The binder, an antibody Fv, covers a mixed surface on a HicB family antitoxin from Lactobacillaceae. Strands present leucine, isoleucine and tyrosine, helices add acidic and basic side chains, and loops supply small polar residues.

Target sequence: MVEKKSGNIALRIDPELHEKITRLAAADQRSVNSYITKVLEKNVENSSFEDRQFVGTTVPGRKINDKNGLVDVSGIYYRYLIEDNQKVDKTANYVILEASGNVLTLRKIEETN

Starting binder: VH: QVQLVQSGAEVKKPGSSVKVSCKASGGTFNEYAFSWVRQAPGQGLEWMGWIIVQLGYANYAQKFQGRVIITADESSNTAYMELNSLKSEDTAVYYCAKGLLIEIGGIPPVNPDILDIWGQGTMVTVSS VL: DIVLTQTPLSLPVSLGDQASISCRSSQSLLDDDGENYLHWYLQKPGQSPKLLIYKASNRASGVPDRFSGSGSGTDFTLKISRVEAEDLGVYFCSQNYESFLITFGAGTKLELK

The predicted pose of the binder on its target:
């Protein structure tokens, strides 16, 4: 039973993509292998959707369903909590303060003009 | 690859109920959402509702509210749709379909409204 | 209620033709995230539907590049650059702009002359 990966990966990519990666690696003064590794490391470390995509994002109140307790964020449905248990205002906008599992904490954005 | 296999055809009398199963193989069942869509003979597609497994929440089209129950059983990797108080107008092929998985992000990582994998359909005939 | 109107209802073609199918929405399907929540499915004779295009222009996995979707707001088009026998069947558009609600168009039958 093999428990460790060898660190070798065989890739098949379009010749045009291969040429583009080769040019980009040269511009970055790296081997093709080093450049690919850099790109993969960056994307693997930064792939968390919840950490990168949600906090600070605005959600229209019309996307919040107070009958079923779900909020629609770009076609993905989450459970939600409104800060201080305030009622949902469908005409307002909300900011996502935090995400924990499938629960988003929302704060109503007060207009200040 | 995910596959959805539905239970066999059924013939029912008006006033009875039917429960159609949809067994998923492949992938991680807990991450899925399932829609039920029906098609009367020679007609178009009619969405009935969906369930998001991880949330344990079923959402129903207004037309079917009160007559349909959609459930999921993680232990058997099977989604179910039960339609009660059957009428001749309920004669149709009933499809289950899986929501599109989001490559990056989401918990659950699924858009239940975009239906990428469909079962083979289950014909339900309601006649006296 | 959002109504999807497909035209034509029947589209006779010869193999190798270009084909164009329209879906018009009674309301804009362009949401605050910049995406159009309009999708296309194909149901071949005797088969279940299959996803072709999602969010107006994204091809689903395994869908040939002769299929393309375009449009925004209320007017959407599915194009087939060179019709093949396997493309015959009924095409449905679908929308989920309103959270928690899916509706379908009536369908366009692509058939041989």
């Amino acid at each position: 039973m093999v428990e460790k990966k060898s660190g070798n990966i065989a890739l098949r990519i379009d010749p045009e993509l291969h040429e583009k990666i080769t040019r980009l690696a040269a511009a970055d003064q790296r081997s093709v292998n080093s450049y690919i590794t850099k790109v993969l490391e960056k994307n693997v470390e930064n792939s968390s959707f919840e950490d990168r995509q949600f906090v600070g994002t605005t959600v229209p109140g019309r996307k919040i369903n107070d009958k079923n307790g779900l909020v629609d964020v770009s076609g993905i449905y989450y459970r939600y909590l409104i800060e201080d248990n305030q009622k949902v205002d469908k005409t307002a906008n909300y900011v996502i303060l935090e995400a924990s599992g499938n629960v988003l904490t929302l704060r109503k954005i007060e207009e200040t003009n | 690859q995910v596959q959805l296999v539905q239970s066999g055809a059924e013939v029912k009398k008006p006033g009875s109920s039917v429960k159609v199963s949809c067994k998923a193989s492949g992938g991680t069942f807990n991450e899925y959402a399932f829609s039920w869509v029906r098609q009367a003979p020679g007609q178009g597609l009619e969405w009935m509702g969906w369930i998001i497994v991880q949330l344990g929440y079923a959402n129903y089209a207004q037309k079917f509210q009160g007559r349909v129950i959609i459930t999921a059983d993680e232990s058997s990797n099977t989604a179910y749709m039960e339609l009660n108080s059957l009428k001749s107008e309920d004669t149709a092929v009933y499809y289950c379909a899986k929501g599109l998985l989001i490559e990056i992000g989401g918990i659950p990582p699924v858009n239940p409204d975009i239906l990428d994998i469909w079962g083979q359909g289950t014909m339900v005939t309601v006649s006296s | 209620d959002i109504v999807l109107t497909q035209t034509p209802l029947s589209l006779p073609v010869s193999l190798g033709d270009q084909a164009s199918i329209s879906c018009r929405s009674s309301q804009s399907l362009l949401d605050d995230d910049g995406e159009n929540y309009l999708h296309w499915y194909l149901q071949k004779p005797g088969q279940s539907p299959k996803l072709l295009i999602y969010k107006a222009s994204n091809r689903a996995s395994g869908v040939p590049d002769r299929f393309s979707g375009s449009g925004s707001g209320t007017d959407f088009t599915l194009k087939i650059s060179r019709v093949e026998a396997e493309d015959l069947g009924v095409y449905f558009c679908s929308q989920n702009y309103e959270s928690f609600l899916i509706t379908f168009g009536a369908g366009t039958k692509l058939e041989l002359k």

Numbering is sequential along each chain, not by an antibody scheme, and binder residues are marked heavy-chain or light-chain. All structures and binding effects here are computed predictions, not experimental findings. Each candidate is built on the baseline, the best design so far, and compared with it.

## Candidate 1

Q: Heavy-chain P112, in CDR-H3, rests against target Y77. Is P112F harmful or helpful?

A: Very harmful, the prediction suggests, so the baseline stays. The binder cannot be placed reliably, which leaves no contacts to interpret. Phenylalanine may be too bulky, or the loop may need proline's rigidity.

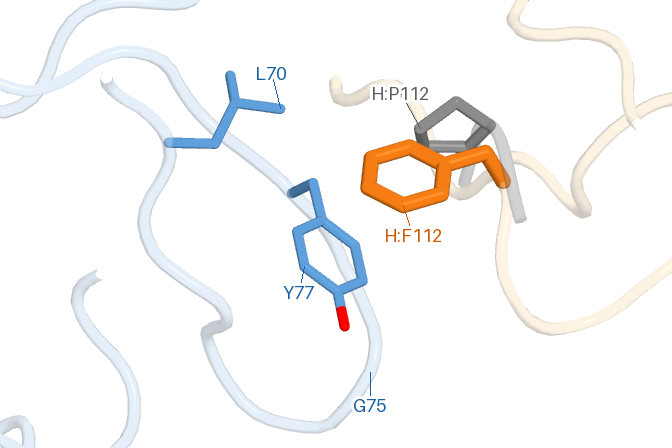
Heavy-chain P112F beside target L70, G75 and Y77, with the old side chain gray, the new one orange and target residues blue. In every panel, a dashed line is a polar contact in that particular model; a bond that most other predictions lack is treated as absent in the text.

## Candidate 2

Q: Heavy-chain Y57, in CDR-H2, lies against target N68 and L70 and hydrogen-bonds to N68. Does Y57V compromise recognition?

A: No, predicted recognition improves, and this becomes the baseline. Valine touches both residues without the hydrogen bond. The binder shifts, bringing heavy-chain W50 against target L70 and heavy-chain D113 against target Y77, while light-chain D32 loses its salt bridge to target R62. The smaller side chain may allow a closer fit.

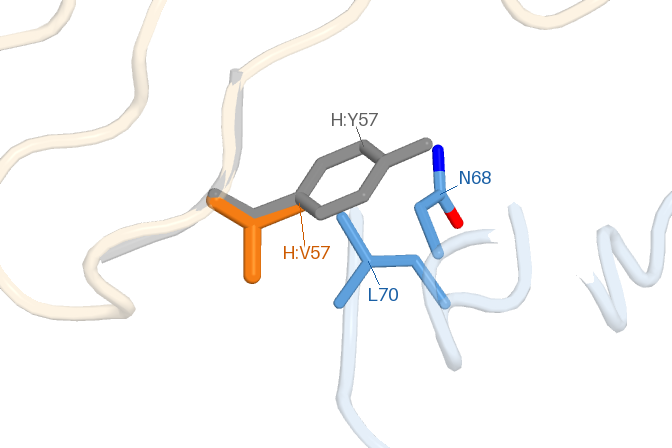
Heavy-chain Y57V with target N68 and L70, the old binder overlaid on the new pose.

## Candidate 3

Q: In CDR-H3, heavy-chain I107 contacts target G101 and N102, while heavy-chain P109 has no steady partner. Say we introduce I107R and P109R. Gain, loss, or no real change in binding?

A: A predicted gain, and both changes carry forward. Heavy-chain R109 forms a salt bridge with target E50, lies against I76, and hydrogen-bonds to N102 and the G101 backbone. Heavy-chain R107 only grazes the target. Pairing a positive charge with target E50 is a plausible reason, though neither change is tested alone.

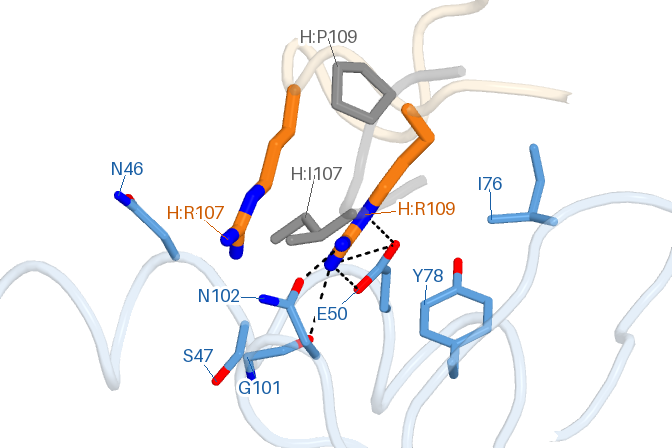
Heavy-chain I107R and P109R with target E50, I76, G101 and N102, the old binder overlaid on the new pose.

## Candidate 4

Q: Light-chain D31 forms salt bridges with target R62 and K63, and light-chain S99 hydrogen-bonds to target D72. True or false: D31S with S99N would outperform the baseline.

A: False, it is predicted to bind far worse and is dropped. Light-chain S31 offers only a hydrogen bond to target K63, and light-chain N99 touches target K63 and D72 without one. Light-chain F100 also loses its backbone hydrogen bond to target Y77. Lost charge pairing and a disturbed CDR-L3 could both contribute.

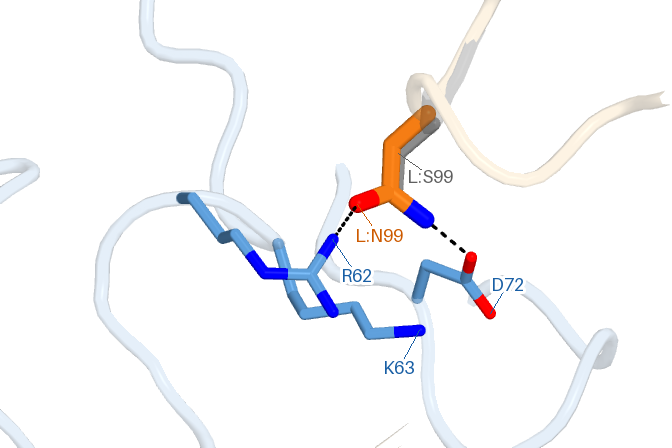
Light-chain S99N with target R62, K63 and D72, the old binder overlaid on the new pose.

## Candidate 5

Q: Light-chain Y97, in CDR-L3, hydrogen-bonds to target R62. Is Y97Q harmful or helpful?

A: Neither, by prediction, so the baseline stands. Glutamine only brushes target R62 and K63, while light-chain Y37 gains a hydrogen bond to the backbone of target S74. The lost bond may be minor, or offset by the new one.

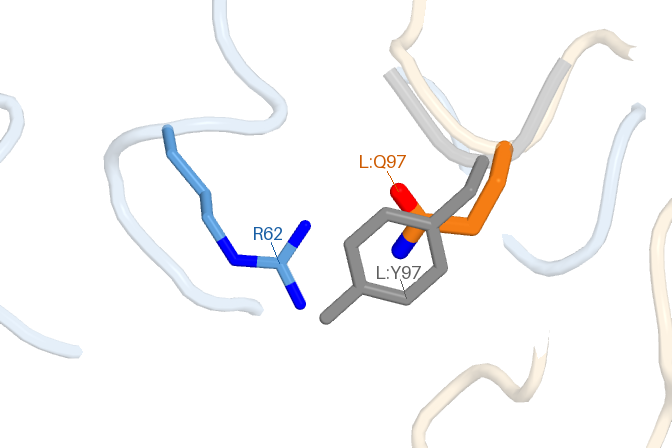
Light-chain Y97Q beside target R62.

## Candidate 6

Q: Heavy-chain I104, in CDR-H3, leans on target F49 and E50. Does I104F compromise recognition?

A: No, modelled recognition is about the same, and isoleucine stays. The ring also reaches target F54 and I76, but the contacts do not explain why this wider reach brings no benefit.

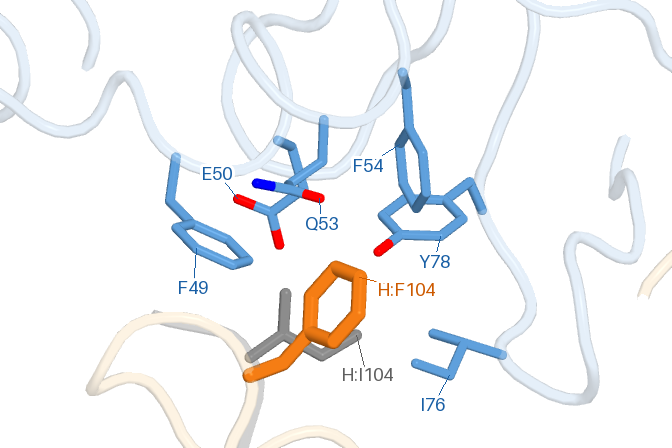
Heavy-chain I104F among target F49, E50, F54 and I76.

## Candidate 7

Q: In CDR-H2, heavy-chain I52 sits against target Y77, and heavy-chain N59 skims target N65 and N68. Say we introduce I52R and N59S. Gain, loss, or no real change?

A: A large predicted loss, so neither is kept. Arginine makes only glancing contact with target Y77 and N102, as serine does with N68, and heavy-chain L55 comes away from target L70. A long, charged side chain probably suits this hydrophobic patch poorly, though the serine may share the blame.

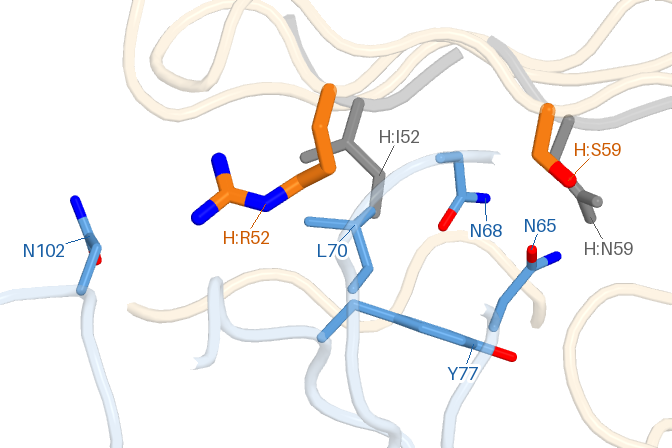
Heavy-chain I52R and N59S with target N65, N68, L70, Y77 and N102.

## Candidate 8

Q: Light-chain Y97 still hydrogen-bonds to target R62. True or false: Y97E would outperform the baseline.

A: False, the two roughly tie in the prediction, and tyrosine stays. Glutamate forms a salt bridge with target R62, and light-chain Y37 again bonds to the backbone of target S74. The cost of taking charges out of water may cancel their attraction. With glutamine also tying, this position seems to matter little.

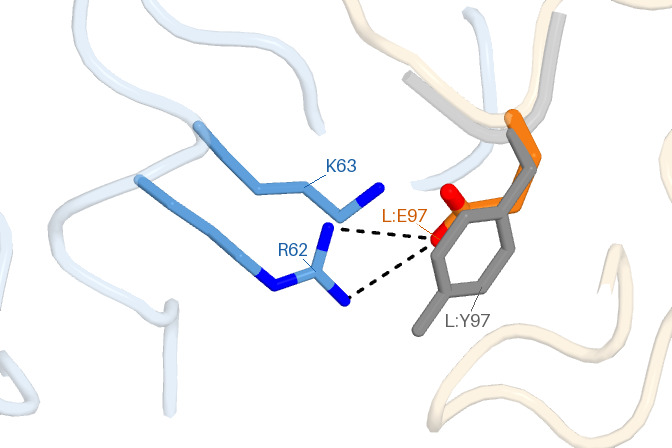
Light-chain Y97E beside target R62 and K63.

## Candidate 9

Q: Heavy-chain I52 contacts target Y77, while heavy-chain E103, in CDR-H3, has no lasting target contact. Is I52N with E103P harmful or helpful?

A: Very harmful, according to the model, and both are discarded. No dependable binding arrangement emerges. Asparagine may give up hydrophobic contact, and proline may distort CDR-H3, but their effects cannot be separated.

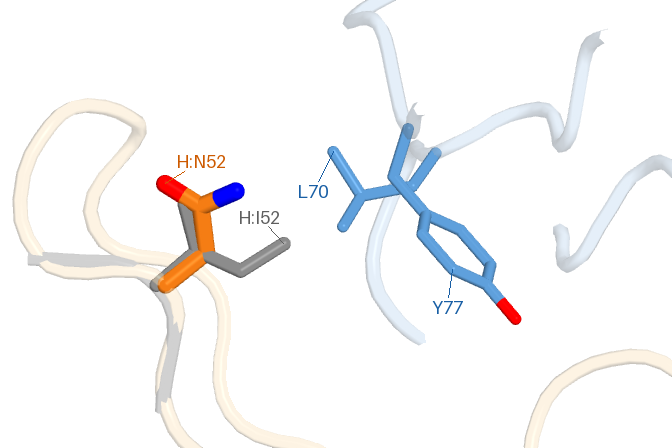
Heavy-chain I52N with target L70 and Y77, the variant overlaid on the earlier design's pose.

## Candidate 10

Q: Heavy-chain I52 and P112 both press on target Y77. Does I52L with P112M compromise recognition?

A: Yes, predicted recognition is severely compromised, and the baseline holds. Leucine scarcely reaches target L70 and Y77. Methionine still meets target Y77, and its backbone hydrogen-bonds to that of G75, but heavy-chain L55 loses target L70. Both replacements are hydrophobic, so shape or loop rigidity probably matters too.

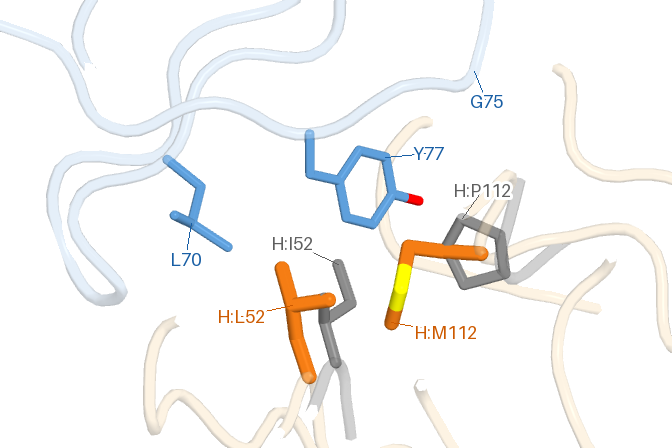
Heavy-chain P112M and I52L with target L70, G75 and Y77.

## Candidate 11

Q: Heavy-chain R107 grazes target N46, S47 and G101, and heavy-chain V110 grazes target G75 and I76. Say we introduce R107N and V110L. Gain, loss, or no real change?

A: A computed loss, so the baseline stays. Both new side chains touch the target only lightly. Between them, however, heavy-chain R109 loses its salt bridge to target E50 and its hydrogen bonds to G101 and N102. One or both of the replaced residues may help position that arginine.

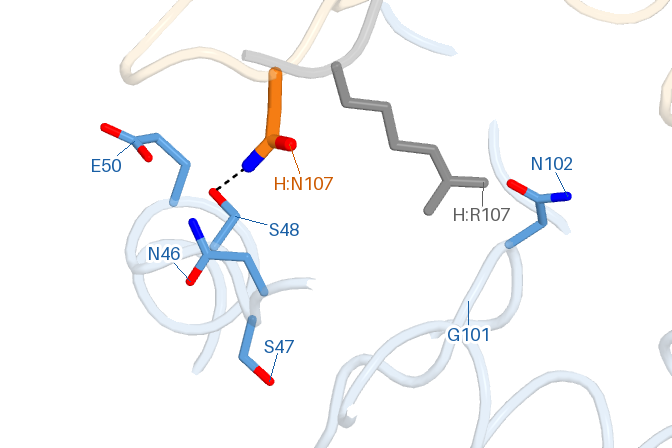
Heavy-chain R107N with target N46, S47, S48, E50, G101 and N102.

## Candidate 12

Q: Heavy-chain R107 makes only light contact, while heavy-chain P112 rests on target Y77. True or false: R107E with P112Q would outperform the baseline.

A: False, it is expected to bind far worse and is set aside. Glutamate just brushes target K42. Glutamine still meets target Y77, but heavy-chain L55 and D113 lose their packing against target L70 and Y77, respectively. Proline's removal is again a suspect, though the charge reversal may contribute.

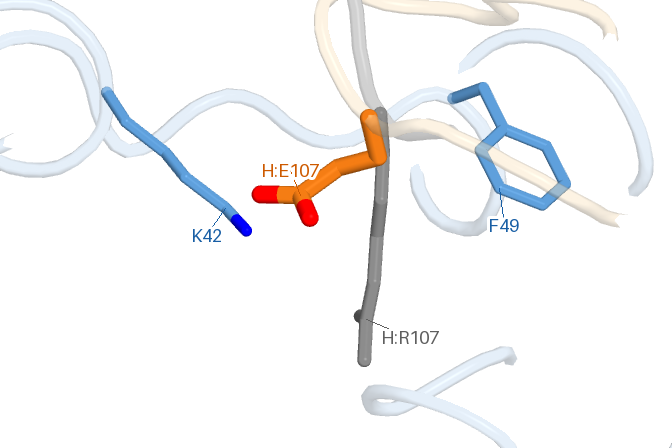
Heavy-chain R107E with target K42 and F49, the old binder overlaid on the new pose.

## Candidate 13

Q: Heavy-chain D113 touches and hydrogen-bonds to target Y77. Light-chain F100 lies against target N65, L70 and Y77, with a backbone hydrogen bond to Y77. Is heavy-chain D113E with light-chain F100L harmful or helpful?

A: Very harmful in the prediction, so neither carries forward. Glutamate keeps the hydrogen bond to target Y77, but leucine merely skims N65, and heavy-chain W50 loses target L70. Removing the aromatic ring is the likelier cause, though that change is not isolated.

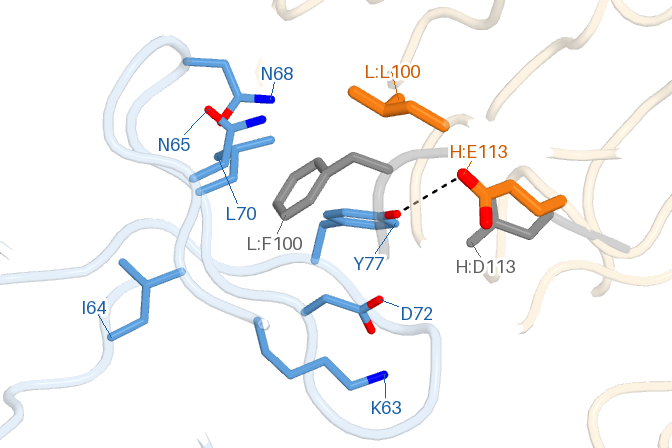
Light-chain F100L and heavy-chain D113E with target N65, L70, D72 and Y77.

## Candidate 14

Q: Heavy-chain N111, in CDR-H3, contacts target G75, while light-chain I102 has no steady target contact. Does heavy-chain N111Y with light-chain I102V compromise recognition?

A: No, predicted recognition improves, and both join the baseline. Tyrosine covers target G75 and I76, while valine remains without a partner. Light-chain D33 and Y37 gain contacts with target S74, although heavy-chain D113 lets go of target Y77. A flat ring may fit well over glycine's exposed backbone, but the valine could help indirectly.

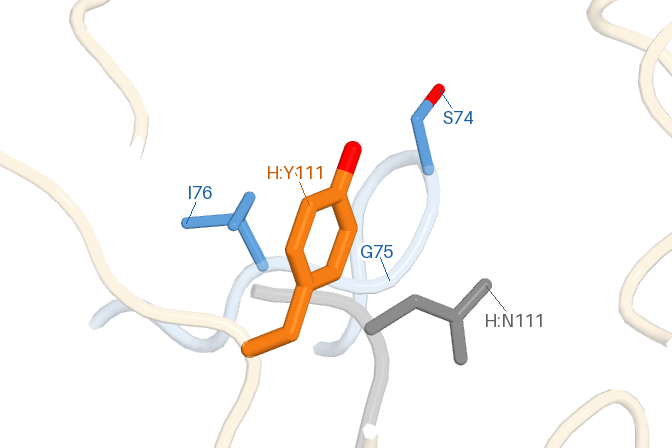
Heavy-chain N111Y with target S74, G75 and I76.

## Candidate 15

Q: In CDR-H3, heavy-chain G106 brushes target N46, and heavy-chain V110 brushes target G75 and I76. Say we introduce G106F and V110P. Gain, loss, or no real change?

A: No real change is predicted, and the baseline stands. Phenylalanine finds no steady partner, and proline only grazes target I76. Neither position seems to contribute much directly.

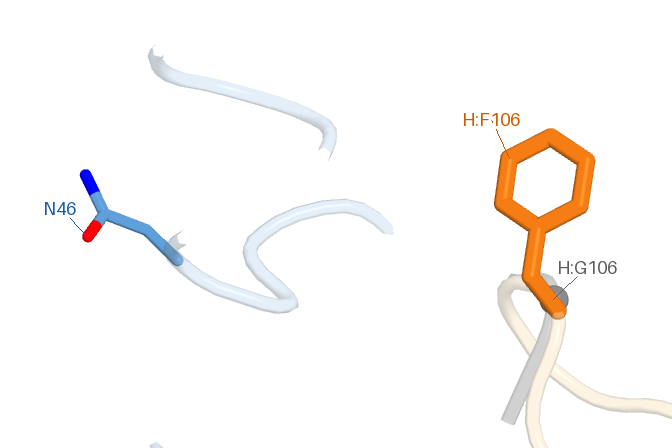
Heavy-chain G106F with target N46.

## What the predictions favor

The best design is candidate 14, which carries heavy-chain Y57V, I107R, P109R and N111Y with light-chain I102V. It is predicted to bind far better than the start, and its interface is modelled with confidence.

Final binder: VH: QVQLVQSGAEVKKPGSSVKVSCKASGGTFNEYAFSWVRQAPGQGLEWMGWIIVQLGVANYAQKFQGRVIITADESSNTAYMELNSLKSEDTAVYYCAKGLLIEIGGRPRVYPDILDIWGQGTMVTVSS VL: DIVLTQTPLSLPVSLGDQASISCRSSQSLLDDDGENYLHWYLQKPGQSPKLLIYKASNRASGVPDRFSGSGSGTDFTLKISRVEAEDLGVYFCSQNYESFLVTFGAGTKLELK

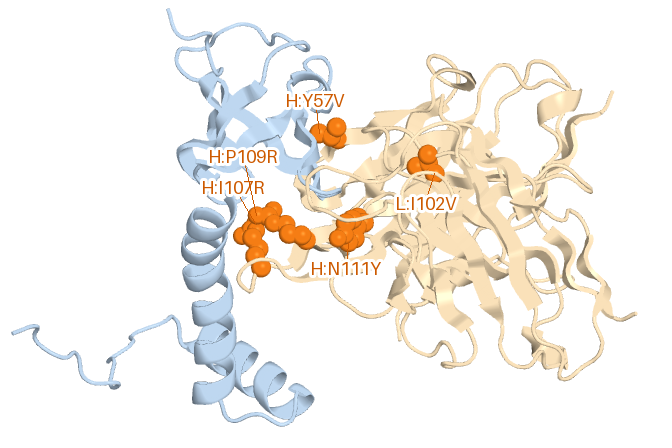
The final complex, with the target pale blue, the binder pale orange and side chains that differ from the start as orange spheres.

The predictions favor a closely fitted hydrophobic center over target L70 and Y77: aromatic heavy-chain W50 and light-chain F100, aliphatic heavy-chain I52 and L55, and rigid heavy-chain P112. Beside it, compact valine does better than tyrosine at heavy-chain 57.

Around that center, the favored design matches charge and shape. Heavy-chain R109 pairs with target E50, light-chain D31 pairs with target K63, and the ring of heavy-chain Y111 covers target G75 and I76. Light-chain S99 hydrogen-bonds to target D72, as light-chain D33 and Y37 do to target S74.

The predictions argue against replacing heavy-chain P112. From paired changes only, they also discourage replacing heavy-chain I52 or light-chain D31, S99 and F100, or altering the loop in ways that unseat heavy-chain R109. Extra contacts alone are not enough: neither a salt bridge at light-chain 97 nor a ring at heavy-chain 104 brings a predicted gain.